Biochemist: How does the starting design, a 77-residue minibinder, sit on its target, an AP2/ERF family transcription factor from an unclassified Methylocaldum?

Target: MRFITRLDTSTCGWWVRVYWDGKMVASRLFSDSVHGGPERALNAAQRFRDEMVVVYGIPPATKVGYHARDRRNQDGYVGLSVTVDCRERPSKACWTARFIRDGRQAKQSFSIRKYGYEGAYRLAAKVRRQATGHPVPKTCPPPPEWLQHWLKNIDQAG

Starting design: GLEKIMKIIEKYAKIILKEGKFPLSELEKIVDKWNDKSTKKFLKAESYEEKIKIAKEMSIVNKQLLKVAKELDRKNQ

Structure prediction before any mutation:
Amino acid sequence: MRFITRLDTSTCGWWVRVYWDGKMVASRLFSDSVHGGPERALNAAQRFRDEMVVVYGIPPATKVGYHARDRRNQDGYVGLSVTVDCRERPSKACWTARFIRDGRQAKQSFSIRKYGYEGAYRLAAKVRRQATGHPVPKTCPPPPEWLQHWLKNIDQAG
Amino acid sequence: GLEKIMKIIEKYAKIILKEGKFPLSELEKIVDKWNDKSTKKFLKAESYEEKIKIAKEMSIVNKQLLKVAKELDRKNQ
């Protein structure tokens, strides 16, 4: 059950802890005694969890978890993709160029937080072009849905 | 604000842990009313940083309540 833990000790209830970008961004107890039983408390906890997920634009959980190696073959261009170890940490998202060096697979990543979404693309595309000798499209693909909310928030946070 | 609710939790924690005359469920109700107010402030806040500030305060408060519950568990075992 995402972000929700059952407590069955002196406190009987549901503890909601929502994480976004490596930070706890919501924490609230929904006790059985306050909410009229464990089922009603769970319903309240789920509504709060869902509202926090919407507010922060947190993507759905994946079955492979939030660890590295989940690559998007559908990022628009061969050898250029938006990568992240865990979608719940969008500040770690990079544009990644992939190529062959000395007969081995190689990659180089550029932080979207540091260079901006399009800036990181341009750097990765330059590396891909230099490494492969093939032209790379000048047009940066649109950001994936799971990254769009964070991109809007960094503009507001400054 | 945060200082007031933390003082309230500390006051009732002493009563709960020393004498057991004040039930933990009543402290849970007090904290839940504060949580409702804080959630409304969170939703109304215009900036991301203000939302995070409110969320951190809620984390402090709710963790403190759970700390009281854990200490009560120890005394009852």

Structural biologist: The structures and binding outcomes here are all model predictions, not measurements. The binder's second helix runs from the target's Ser31 and Ser33, past Arg28, to Met52 and Val55. Its third helix crosses the target's strand residues Val25 and Leu29 and reaches the loop of Thr9, Ser10 and Thr11.

Biochemist: The first round is I52L, in the third helix, where Ile52 rests against the target's Tyr56. What happens?

Structural biologist: Predicted affinity increases, and the change is carried forward. Leu52 meets the target's Val25 instead. Moving the side chain's branch point probably lets it fit better against that hydrophobic strand residue.

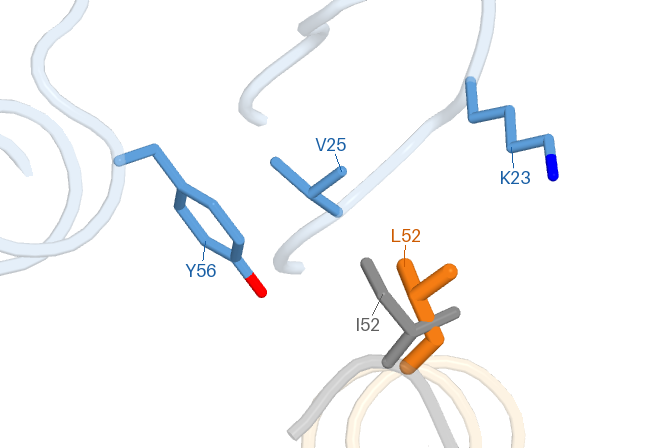
I52L near the target's Lys23, Val25 and Tyr56, with the old side chain gray, the new one orange and target residues blue. In every panel, a dashed line is a polar contact in that particular model; a bond that most other predictions lack is treated as absent in the text.

Biochemist: Each round builds on the best design so far and is compared with it. What about F42W+L72T? Phe42 contacts the target's Met52, Val55 and Tyr56, and Leu72 its Ser10.

Structural biologist: The predicted effect is strongly negative. Trp42 keeps the same partners, Thr72 has no steady contact, and the binder's Glu28 loses its hydrogen bond to the target's Ser31. The larger ring may displace the second helix, though either change could be responsible.

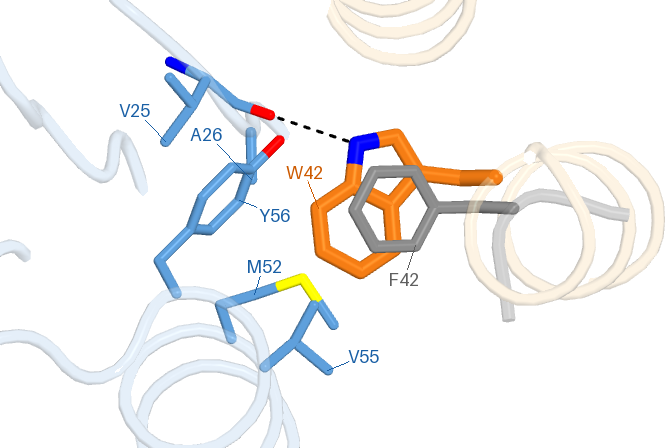
F42W beside the target's Met52, Val55 and Tyr56.

Biochemist: And L66T? Leu66, in the third helix, nestles among the target's Leu7, Thr11, Trp15 and Leu29.

Structural biologist: Predicted affinity decreases sharply. Thr66 retains only Trp15, and the binder's Leu52 and Met58 lose their contacts too. A short, polar side chain apparently cannot fill this largely hydrophobic pocket.

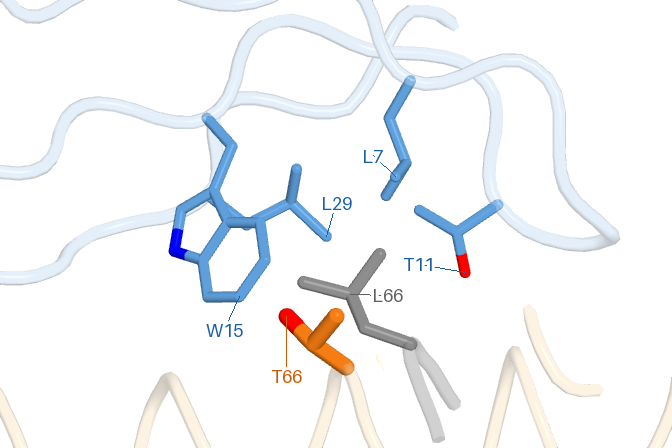
L66T among the target's Leu7, Thr11, Trp15 and Leu29.

Biochemist: In N35D+A55W, Asn35 starts against the target's Arg28, and Ala55 against its Val25. How does that fare?

Structural biologist: There is a large decrease in predicted affinity, and the binder cannot be placed reliably. Tryptophan may be too bulky where alanine lay close to the strand, but the aspartate's part is unresolved.

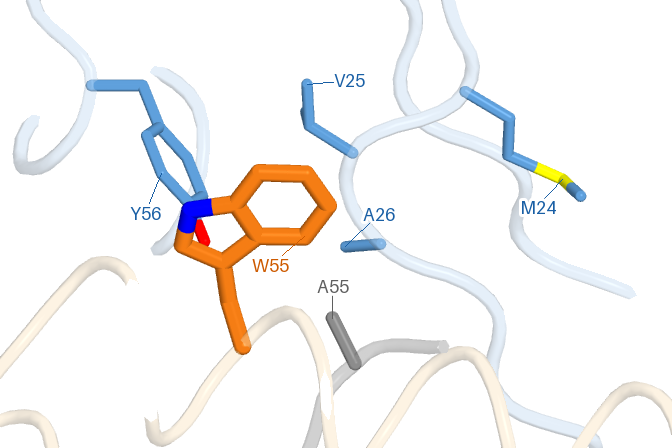
A55W with the target's Met24, Val25, Ala26 and Tyr56.

Biochemist: What of L65R+L72E? Leu65 grazes the target's Leu29, while Leu72 leans on its Ser10.

Structural biologist: The pair has a strongly negative predicted effect and leaves the binding arrangement uncertain. Charges may be poorly accommodated along this part of the third helix, but there are no dependable contacts to show why.

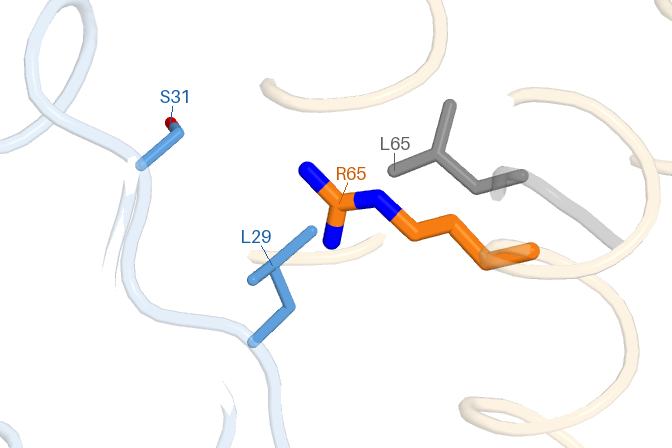
L65R near the target's Leu29 and Ser31.

Biochemist: Next is M58V+A69Y. Met58 lies along the target's Arg28, and Ala69 just reaches its Ser10 and Thr11.

Structural biologist: Predicted affinity decreases. The binder shifts, putting Val58 on the target's Val25 and Tyr69 on its Trp15 and Leu29, while the binder's Glu28 loses its hydrogen bond to Thr11. Perhaps the ring cannot fit beside the loop and forces the move.

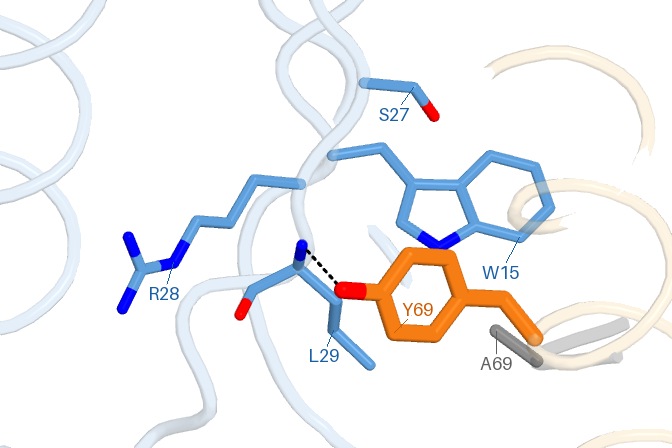
A69Y near the target's Trp15 and Leu29, with the old binder laid onto the new pose.

Biochemist: M58R+D73E changes that methionine again, plus Asp73, which hydrogen-bonds to the target's Thr9 and Ser10. What follows?

Structural biologist: A steep decrease in predicted affinity, with no trustworthy placement of the binder. Arg58 might repel the target's Arg28, and the longer glutamate might overshoot the loop; neither idea is tested separately.

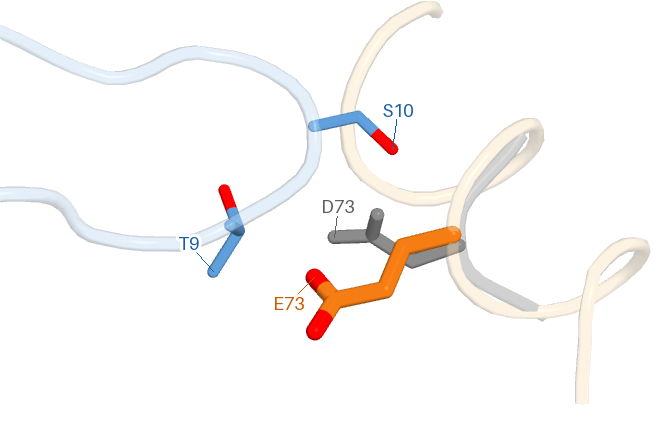
D73E by the target's Thr9 and Ser10, with the variant laid onto the earlier design's pose.

Biochemist: How about L43E+K51R? The binder's Leu43 and Lys51 touch a target helix at Glu51 and Val55, respectively.

Structural biologist: The predicted effect is negative. Both new residues keep those partners, but Glu43 brings its negative charge close to the target's Glu51. Repulsion seems a likelier cause than the conservative switch to arginine.

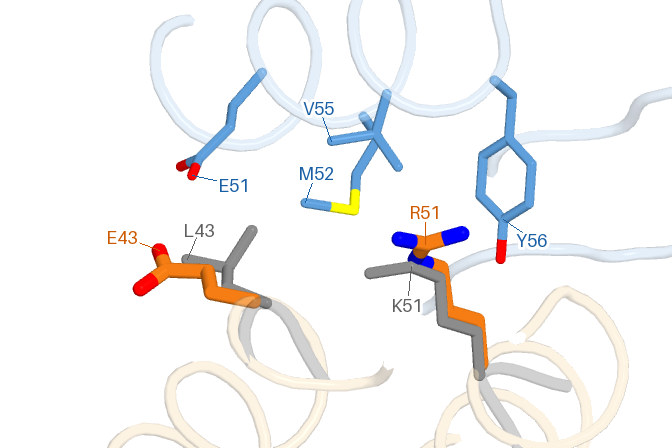
L43E+K51R facing the target's Glu51, Met52, Val55 and Tyr56.

Biochemist: Then comes L24K+A55E, with Leu24 touching the target's Ser10 and Ala55 its Val25.

Structural biologist: Predicted affinity decreases greatly, and no convincing complex emerges. As with tryptophan, position 55 may lack room, and burying a charge would add a cost. Lys24 could also contribute.

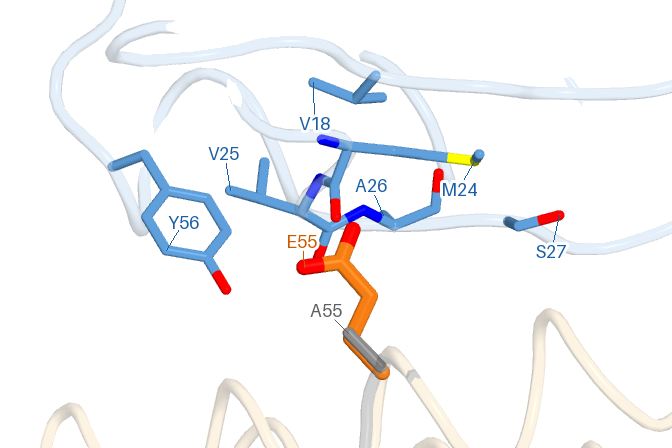
A55E near the target's Val25 and Ala26, with the variant laid onto the earlier design's pose.

Biochemist: The best design so far still carries only I52L. What does K29Q+A69S do? Lys29 brushes the target's Val34, and Ala69 its Ser10 and Thr11.

Structural biologist: The predicted effect is positive, and both changes stay. Gln29 remains peripheral, while Ser69 hydrogen-bonds to the target's Thr9 and the backbone of Ser10 and Thr11. The binder's Leu66 loses touch with Thr11. A small hydroxyl side chain suiting the polar loop is a plausible explanation, although serine is not tested alone.

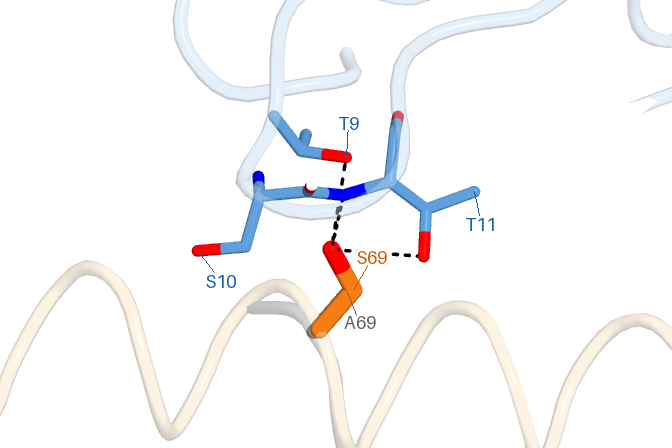
A69S beside the target's Thr9, Ser10 and Thr11.

Biochemist: And F42L+K70D? Phe42 sits against the target's Met52, Val55 and Tyr56, and Lys70 against its Thr9.

Structural biologist: Predicted affinity increases, making this the best design so far. Leu42 keeps only Met52, and Asp70 hardly reaches Thr9. Meanwhile, the binder's Lys51 gains the target's Tyr56, and Leu66 regains Thr11. Less bulk at 42 may let the helices settle, but the credit cannot be divided between the changes.

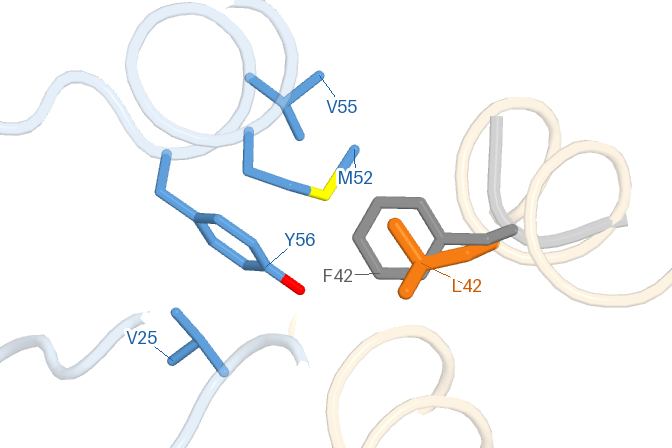
F42L with the target's Val25, Met52, Val55 and Tyr56.

Biochemist: In M58Q+S69F, Met58 starts on the target's Arg28, and Ser69 is hydrogen-bonded to its loop. What is the result?

Structural biologist: A decrease in predicted affinity. Gln58 bonds to the backbone of the target's Ser27, while Phe69 rests on its Thr11 without serine's hydrogen bonds. Both aromatic replacements at 69 suggest a preference for something small, though each comes with the loss of Met58.

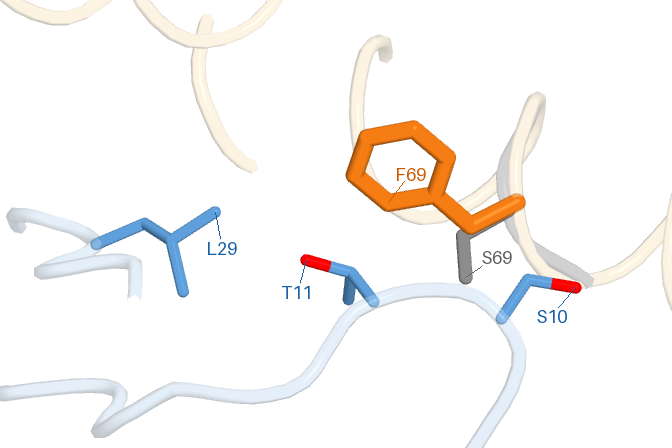
S69F near the target's Ser10, Thr11 and Leu29, with the old binder laid onto the new pose.

Biochemist: What about L65Q alone? Leu65 now lies against the target's Leu29.

Structural biologist: Predicted affinity is essentially unchanged, so leucine stays. Gln65 keeps that contact and hydrogen-bonds to the target's Thr11, but the binder's Glu28 loses its bond to Ser31. The gains and losses may cancel.

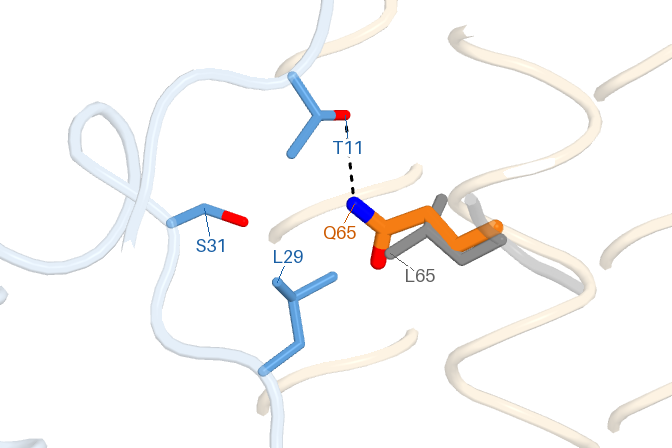
L65Q beside the target's Thr11, Leu29 and Ser31.

Biochemist: And L72V, near the third helix's end, where Leu72 meets the target's Ser10?

Structural biologist: The predicted effect is neutral, and the change is not kept. Valine still reaches Ser10, so a smaller hydrophobic side chain seems sufficient at this edge.

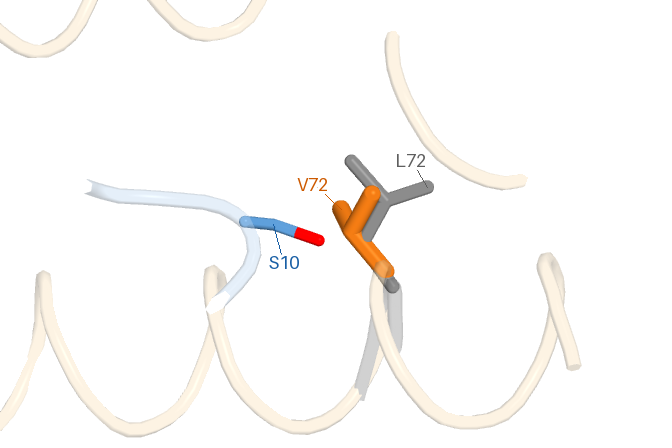
L72V by the target's Ser10, with the old binder laid onto the new pose.

Biochemist: The next round is E28I+D73H. Glu28 hydrogen-bonds to the target's Thr11, Ser31 and Ser33, and Asp73 to the side chain and backbone of its Ser10.

Structural biologist: Here predicted affinity decreases. Ile28 only skims the surface, and His73 bonds to Ser10 through its own backbone. Removing carboxylates probably leaves the target's hydroxyl groups without good partners, though each change's share is unknown.

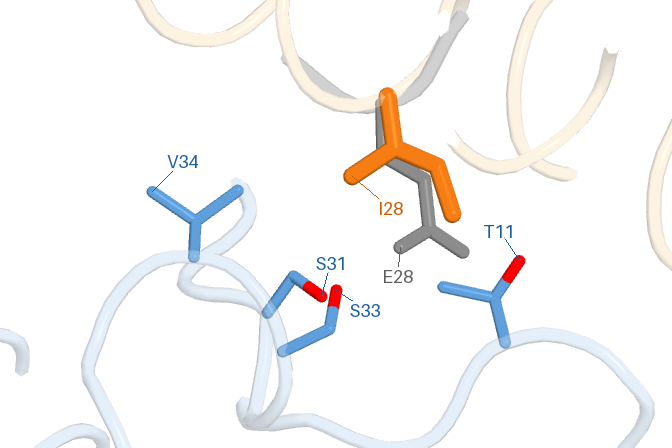
E28I near the target's Thr11, Ser31 and Ser33, with the old binder laid onto the new pose.

Biochemist: How does N62R fare? Asn62, midway along the third helix, touches the target's Arg28 and hydrogen-bonds to its Leu29 backbone.

Structural biologist: Its predicted effect is strongly negative. Arg62 reaches the target's Trp15 and bonds to Ser27, but the backbone bond is gone, and the binder's Lys63 and Leu65 lose contacts. The short amide seems to match the distance to the strand much better.

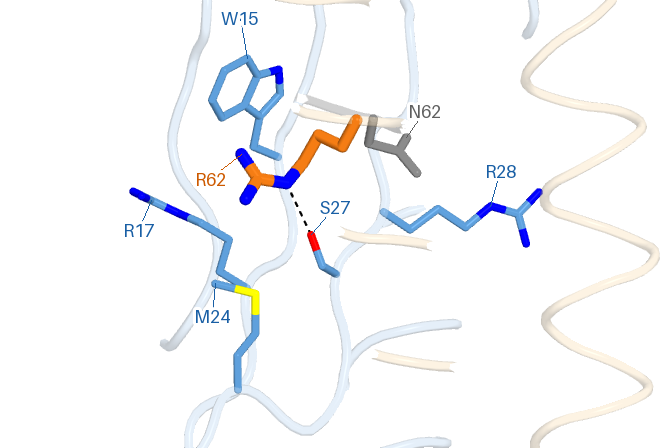
N62R among the target's Trp15, Ser27 and Arg28, with the old binder laid onto the new pose.

Biochemist: What of S25N+L43I, both in the second helix? Ser25 lightly touches the target's Ser33, and Leu43 contacts its Glu51.

Structural biologist: Predicted affinity stays about level, and neither is carried forward. Asn25 settles against Ser33, while Ile43 touches the target's Glu51 and Met52. Unlike glutamate, isoleucine adds no charge, which may explain why it is tolerated.

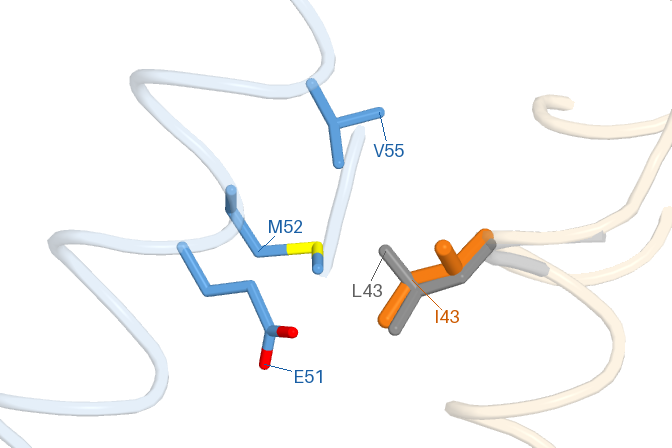
L43I by the target's Glu51, Met52 and Val55, with the old binder laid onto the new pose.

Biochemist: And E28K+L52Y? Glu28 bonds to the target's Thr11, Ser31 and Ser33, while Leu52 rests on its Val25.

Structural biologist: This pair has a negative predicted effect. Lys28 trades those bonds for one to the target's Ser10 backbone, Tyr52 contacts its Lys23 and Val25, and the binder's Ser69 loses its bond to Thr9. As with isoleucine at 28, losing the glutamate's network may be the cost, but tyrosine could matter too.

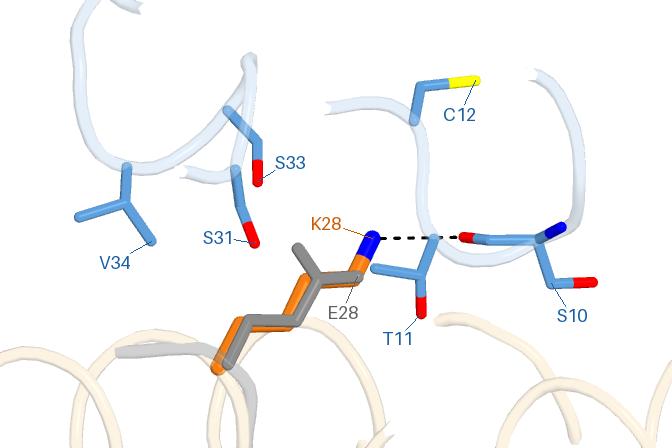
E28K near the target's Ser10, Thr11, Ser31 and Ser33, with the old binder laid onto the new pose.

Biochemist: Which design is best overall?

Structural biologist: The one carrying I52L+K29Q+A69S+F42L+K70D. Its predicted affinity increases greatly over the start, and its interface is modelled with confidence.

Final design: GLEKIMKIIEKYAKIILKEGKFPLSELEQIVDKWNDKSTKKLLKAESYEEKLKIAKEMSIVNKQLLKVSDELDRKNQ

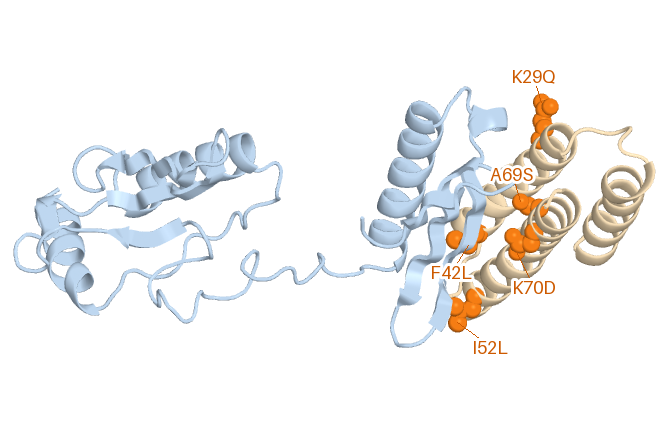
The whole final complex, with the target pale blue, the binder pale orange and side chains that differ from the start as orange spheres.

Biochemist: So what does this target want from a binder?

Structural biologist: The clearest evidence comes from single changes. The predictions favor leucine at binder position 52 against the target's Val25, leucine at 66 in the pocket around its Trp15 and Leu29, and asparagine at 62 bonding to its strand backbone.

Paired changes suggest, less firmly, that the target's serines and threonines suit the binder's Glu28, Ser69 and Asp73 as hydrogen-bond partners. They also favor a small residue at 55, methionine at 58, and medium-sized hydrophobic side chains at 42 and 43. The binder's Asp32 and Asp36 form salt bridges with the target's Arg28, and Thr39 hydrogen-bonds to it, but no round tests them. Binder positions 65 and 72 tolerate glutamine and valine, respectively.

The predictions favor avoiding bulk at 55 and 69, tryptophan at 42, a long side chain at 62, a small polar one at 66, and an acid facing the target's Glu51.